A nanobody against the ApaG protein

A tryptophan sits among the strands of our target, with tyrosines and an arginine for company. The target is the Co2+/Mg2+ efflux protein ApaG from Bacteroidota, and the binder is a nanobody. Every structure and every change in binding we discuss comes from computation, and none has been measured.

Here is the target: MPMTSDLSSKVTEGIRVNVRCTYVHDESSPRHHYFLFAYKISIINESPFPVQLLRRCWHITDGYGQKREVKGKGVIGKQPHIPPGQSHEYVSGVDFTGPIGRMQGHYIMKRTTDNSLLKVEIPPFVLCYPFLNN

And here is the starting nanobody: EVQLVESGGGLVQPGGSLRLSCAASGRTLSDYSIGWFRQAPGKGRELVASIRWSSGKAYYPDSVEGRFTISRDNAKRMVYLQMNSLRAEDTAVYYCAARSTTPEGPLWGYWGQGTQVTVSS

The predicted pose of the binder on its target:
């Protein structure tokens, strides 16, 4: 069974971002230094305004302290419109050469009624190989 | 934006060998890992090997014995799965799949049609 991490949640100007992540046991190889994690993101528009997700920016730290930044258009090849009271959900993944990593970042969204831009924060979360000894 | 076509499946006796091929096309294969999955009747899909296109580095899940070897030919845009010492439990449909190596790409978002491997005396 895959293990489920705790929910991480953050709200920016009425836009809620929820993240759950899990270690993908059957697609990882710890002895070859390959640790695959899946993360599921739910973006819930709790504001009165429609928004469109335009870009994402990730700051990723691996288990050796090496940092990288990933920017791009959309998520999973899409720039979804999220009306008030609606949500958008997707699954993606990340691999590390070590058993622990961190991700945090933000989306750039547009309020389509007035074309203003929002920086919507993604809650920081840790990706951890669950079989480390306690 | 990645297309995958498998070939090389068939009927083989226990202890035999078989090589599966996956023709991969797409503008930026270097942004992908290619994997082989199998699905036996009544079971979920199971990764048996993957290879990062850019480096050629192969990974095998810890649950898989070292009877299988994945490789790629950059010039021919081909990925191979060499299967040796085949057993009846290796009988499955084998799928080639691609995963983006960058975050916010799909987890194994591109799949071939599958090729049947049957290990039977």

Numbering is sequential along each chain, with no antibody scheme. That tryptophan is the target's W58. The nanobody's CDR3 loop lies against it and the neighbouring strands, while CDR2 and the framework reach toward the target's Y34, D95 and the loop around E27. Mutations are always in the nanobody, and each mutant is built on the best design so far, which we call the working design.

We begin with Y59M/E104L, which roughly ties with the starting design on predicted affinity. In CDR2, methionine keeps the tyrosine's contact with target Y34 and adds S29. In CDR3, leucine gives up the glutamate's hydrogen bonds to target Y39, W58 and Y90 and lies against R56, V70, K71 and G72. The nanobody's P103 picks up backbone hydrogen bonds to target Y39 and S92, which may compensate. We keep the starting design.

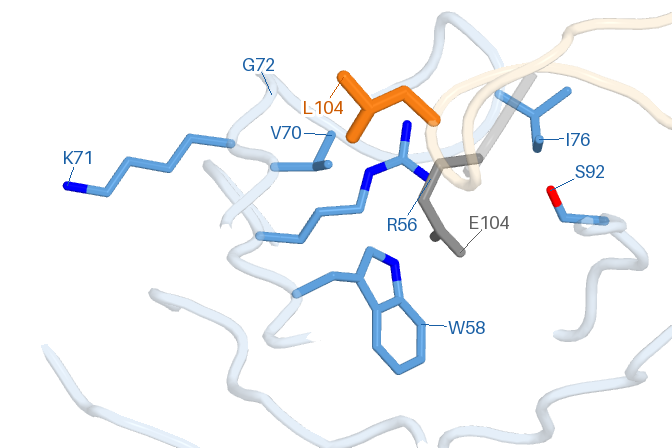
E104L, with the old side chain in gray, the new one in orange, and target residues including R56, W58 and V70 in blue. These views use one predicted model apiece and draw its polar contacts as dashes; some don't hold up in repeat predictions, and the text doesn't count them.

Let's talk about Y59F/W108Y. It is predicted to hurt binding badly. Y59 lay against target Y34, and W108, in CDR3, made a hydrogen bond to target E27. Both swaps keep an aromatic ring, yet the mutant cannot be placed on the target with confidence, so we have no new contacts to read and cannot tell which change matters.

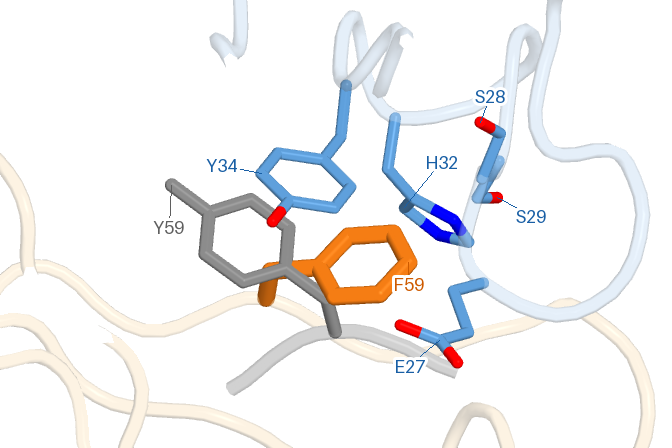
Y59F beside target E27, S29 and Y34.

If P103R/L107F were made, binding would probably be severely compromised. In CDR3, P103 rested on the target's hydrophobic I60, V70 and M103, and L107 on L36, A38, S92 and G93. No reliable complex emerges. A long, charged arginine seems a poor match for the proline's greasy surroundings, but this pair cannot separate the mutations.

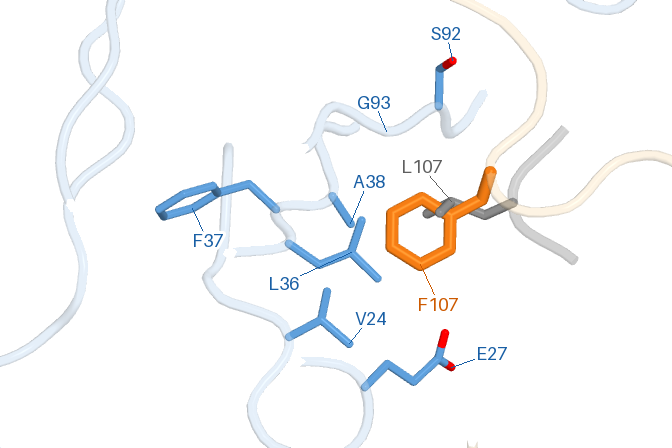
L107F near target L36, A38, S92 and G93.

Against the working design, Y59I/E104D wins on predicted affinity. Isoleucine still leans on target Y34. Aspartate, a carbon shorter than glutamate, keeps the hydrogen bonds to target Y39, W58 and Y90, along with the backbone bonds to Y39, S92 and I76, and now touches V75. Perhaps the shorter chain holds the same network with less flexibility to give up, though the isoleucine may contribute too. Both mutations enter the working design.

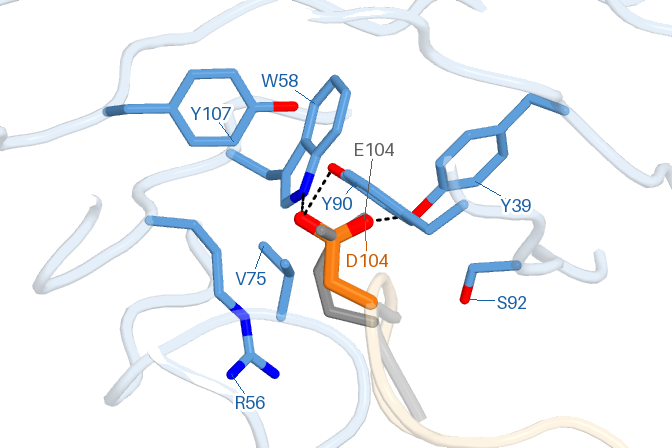
E104D among target Y39, R56, W58, V75 and Y90.

Now consider R99V/D104P. It does heavy damage to predicted binding. R99, in CDR3, donated a hydrogen bond to target Y34, which valine's side chain cannot do. Proline at 104 removes both the carboxylate and the backbone NH from a residue rich in hydrogen bonds. Either loss could be why the model finds no convincing arrangement.

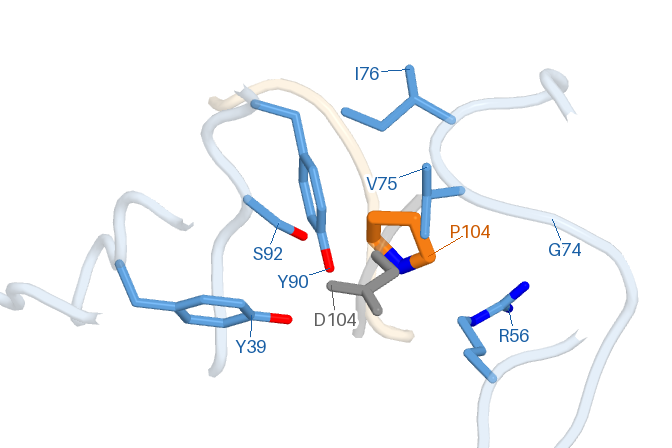
D104P near target Y39, R56, I76 and Y90.

With R52K/P103V, we would expect much weaker binding. R52, in CDR2, formed a salt bridge with target D95, and P103 nestled against target W58, I60, V70 and M103. The mutant's placement is uncertain. Charge and hydrophobic character both survive, so the missing ingredient may be shape: arginine's broad tip, proline's ring, or both.

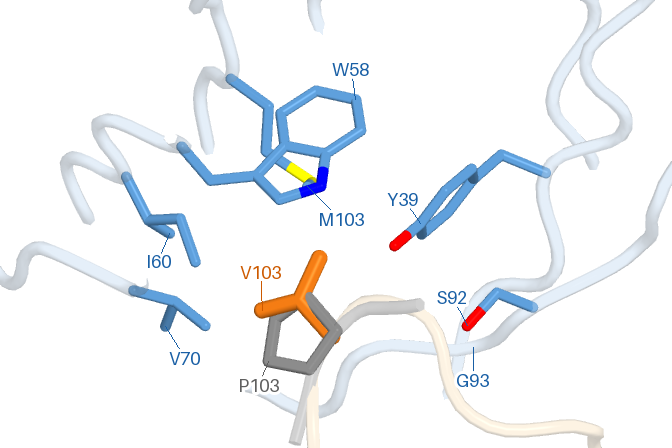
P103V near target W58, I60, V70 and M103.

D104E/L107G loses to the working design by a wide margin on predicted affinity. Glutamate still bonds to target Y39, W58 and Y90, but glycine has no side chain to replace the leucine's contact with target S92. The nanobody shifts, losing its grip on target Y34 and the contact between framework L47 and target E27. This suggests that bulk at 107 helps seat the binder, although the glutamate may share the cost.

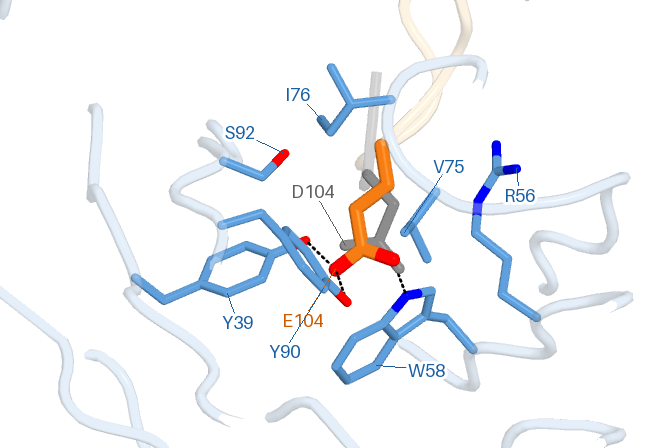
D104E among target Y39, R56, W58 and Y90.

Let's look at I59Q/L107I. It hurts predicted binding. The polar glutamine leaves target Y34 and only grazes E27, while isoleucine at 107 meets target I76 in place of S92. The nanobody's R99 also loses its hydrogen bond to Y34. Letting go of that tyrosine is a plausible cause, but we cannot pin it on either mutation.

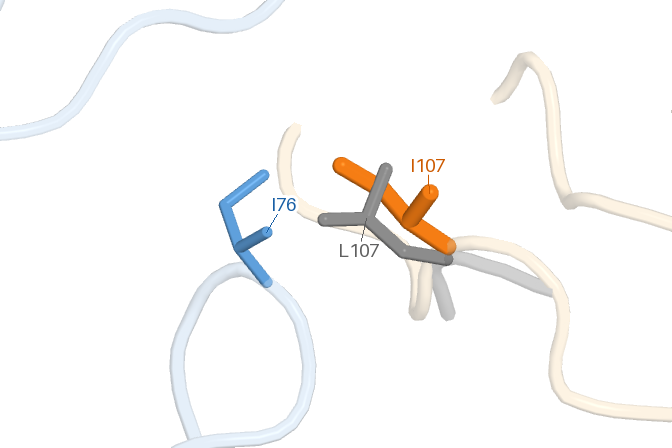
L107I and target I76, with the earlier binder superimposed on the new pose.

If P106A were made, binding would probably improve. This CDR3 position only brushes target I76, whether it is proline or alanine, so the contacts don't explain the gain. Removing the ring may let the loop settle more comfortably, but that is a guess. The mutation stands alone, so it earns the credit, and it joins the working design.

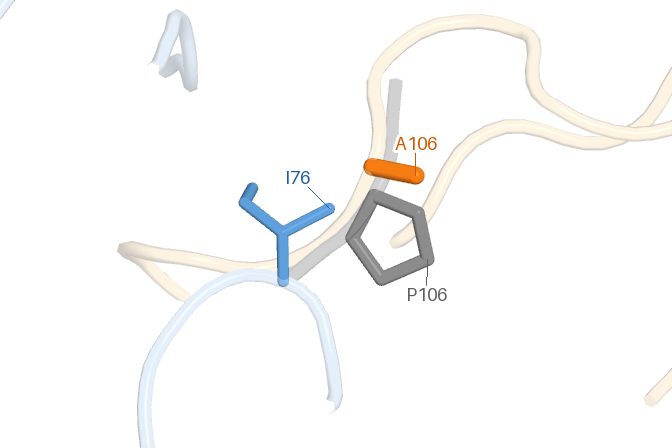
P106A beside target I76.

Set against that design, S33V/L107F comes out ahead on predicted affinity. Position 33, in CDR1, makes no lasting contact before or after. At 107, leucine was touching target S92 and G93, and phenylalanine extends that to L36 and A38; a flat ring plausibly suits a surface where alanine and glycine leave room. The nanobody's framework F37 now meets target E27 as W108 eases off it, and its D62 forms a salt bridge with target R31. We carry both mutations forward, unable to divide the credit. L107F also appeared with P103R, which makes the arginine the likelier culprit there.

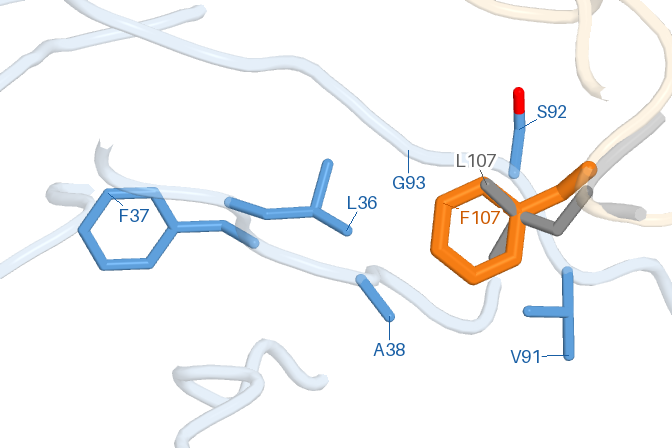
L107F against target L36, A38, S92 and G93.

Let's turn to R99F. It sharply reduces predicted binding. The arginine made a hydrogen bond to target Y34 and a salt bridge with D95, and phenylalanine can supply neither. The complex is no longer modelled with confidence. This single mutation shows that the position matters, and together with the earlier valine it suggests that a hydrophobic group cannot stand in for the charged donor.

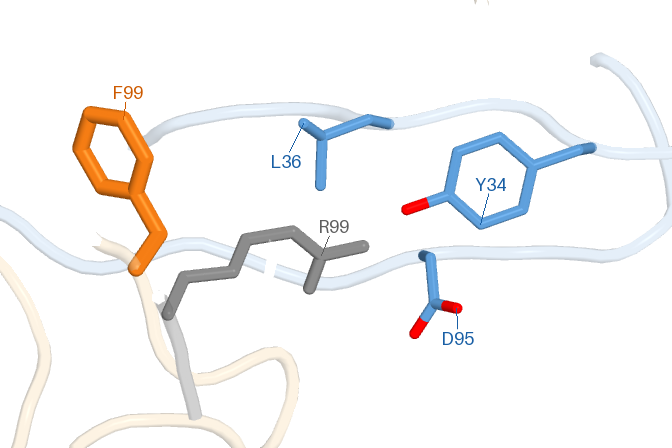
R99F near target Y34, L36 and D95.

Were P103L/F107I made, binding would probably suffer greatly. The mutant replaces the proline resting on target W58, I60, V70 and M103, and the ring covering L36, A38, S92 and G93. It yields no dependable structure for the complex. Both newcomers are hydrophobic, so greasiness alone appears insufficient at one or both positions.

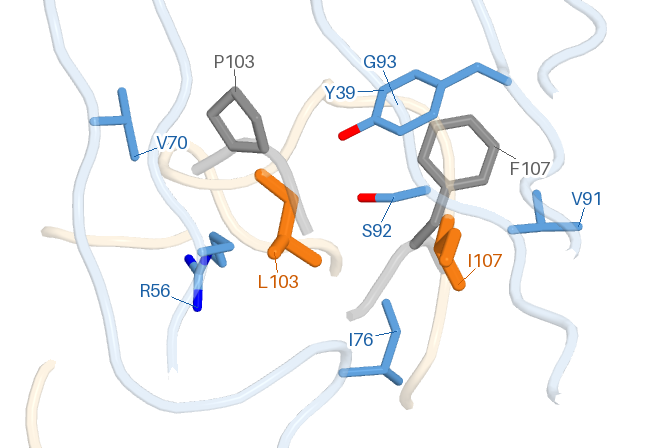
P103L/F107I superimposed on the earlier design's pose, near target R56, V70, S92 and G93.

P103Q/D104V falls far behind the working design on predicted affinity. Glutamine brings a polar group to the proline's hydrophobic patch, and valine cannot accept hydrogen bonds from target Y39, W58 and Y90. Again the placement is unreliable. Leucine was tolerated at 104 in the first mutant, so the lost carboxylate may not be the whole story; there, P103 was present to pick up new bonds.

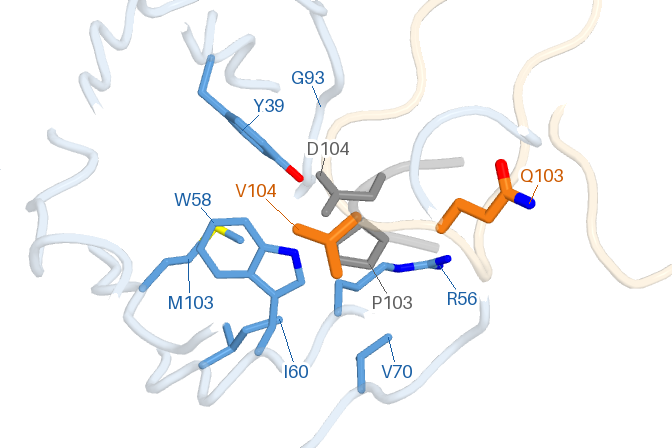
P103Q/D104V superimposed on the earlier design's pose, near target Y39, W58, I60 and V70.

Take D104Y/G105R. It is predicted to weaken binding drastically. The aspartate fitted among target R56, W58, V75 and Y90, and the glycine's backbone made a hydrogen bond to target S92. Two large side chains now arrive where the loop hugs the target, and no trustworthy complex results. Crowding is a reasonable inference, from either one.

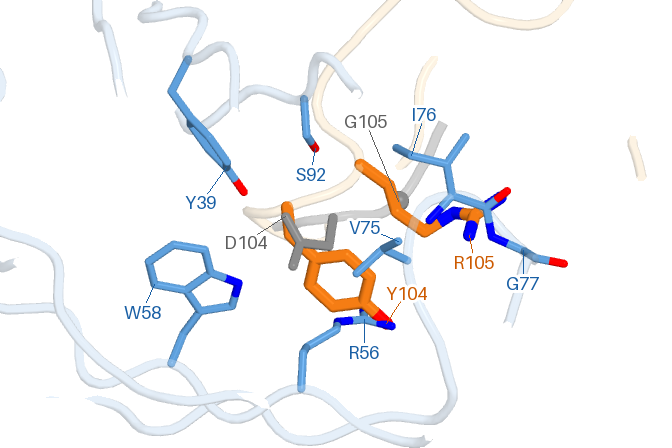
D104Y/G105R superimposed on the earlier design's pose, near target R56, W58, I76 and S92.

If I59Y/D104E were made, binding would probably be much poorer. These are the starting residues, restored. Tyrosine keeps the contact with target Y34 and adds E27, S28 and S29, while glutamate keeps the hydrogen bonds and gains a salt bridge with target R56. The contacts look richer and do not explain the loss, but the result agrees with the earlier preference for isoleucine and aspartate as a pair.

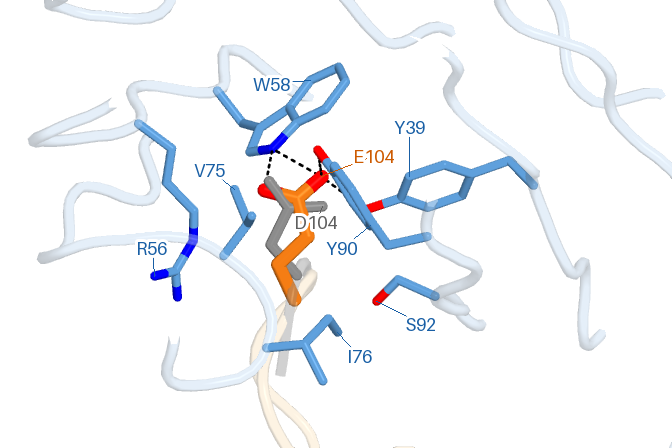
D104E among target Y39, R56, W58, Y90 and S92.

Against the working design, I59K/F107W loses heavily on predicted affinity. Lysine leaves target Y34 to make a hydrogen bond with S29. Tryptophan covers the phenylalanine's patch and reaches target V91 too. Meanwhile the nanobody's R99 trades target D95 for E27, and its D62 loses the salt bridge with target R31. The larger ring, the added charge or both may be disturbing the surrounding contacts.

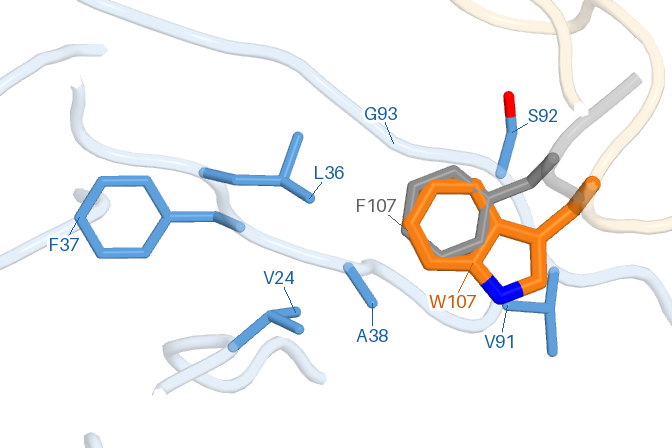
F107W against target L36, A38, V91, S92 and G93.

The best design overall is therefore S33V/Y59I/E104D/P106A/L107F. It has a confidently modelled interface and is predicted to bind far better than the start.

Its sequence is: EVQLVESGGGLVQPGGSLRLSCAASGRTLSDYVIGWFRQAPGKGRELVASIRWSSGKAIYPDSVEGRFTISRDNAKRMVYLQMNSLRAEDTAVYYCAARSTTPDGAFWGYWGQGTQVTVSS

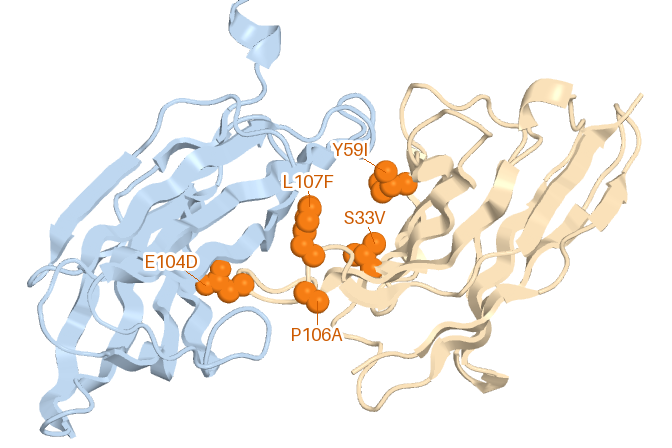
The whole final complex, with the target in pale blue, the nanobody in pale orange and the side chains that differ from the start as orange spheres.

So what does this target want? The predictions favor a CDR3 with proline at 103 on the target's W58, I60, V70 and M103, aspartate at 104 accepting hydrogen bonds from Y39, W58 and Y90, and glycine at 105 close to S92. They favor alanine over proline at 106, and phenylalanine at 107 across the target's L36, A38, S92 and G93. Around this core, the preferred design has arginines at 52 and 99 facing target D95, a compact hydrophobic residue at 59 on target Y34, tryptophan at 108 bonding to target E27, and aspartate at 62 paired with target R31. Valine at 33 comes along without a clear role.

The predictions argue most directly against giving up the arginine at 99. Evidence from paired mutations also discourages replacing P103, adding bulk at 104 and 105 together, putting glutamine or lysine at 59, and using glycine, isoleucine or tryptophan at 107. Above all, they favor a close fit at these positions, and extra contacts alone are no promise of better predicted binding.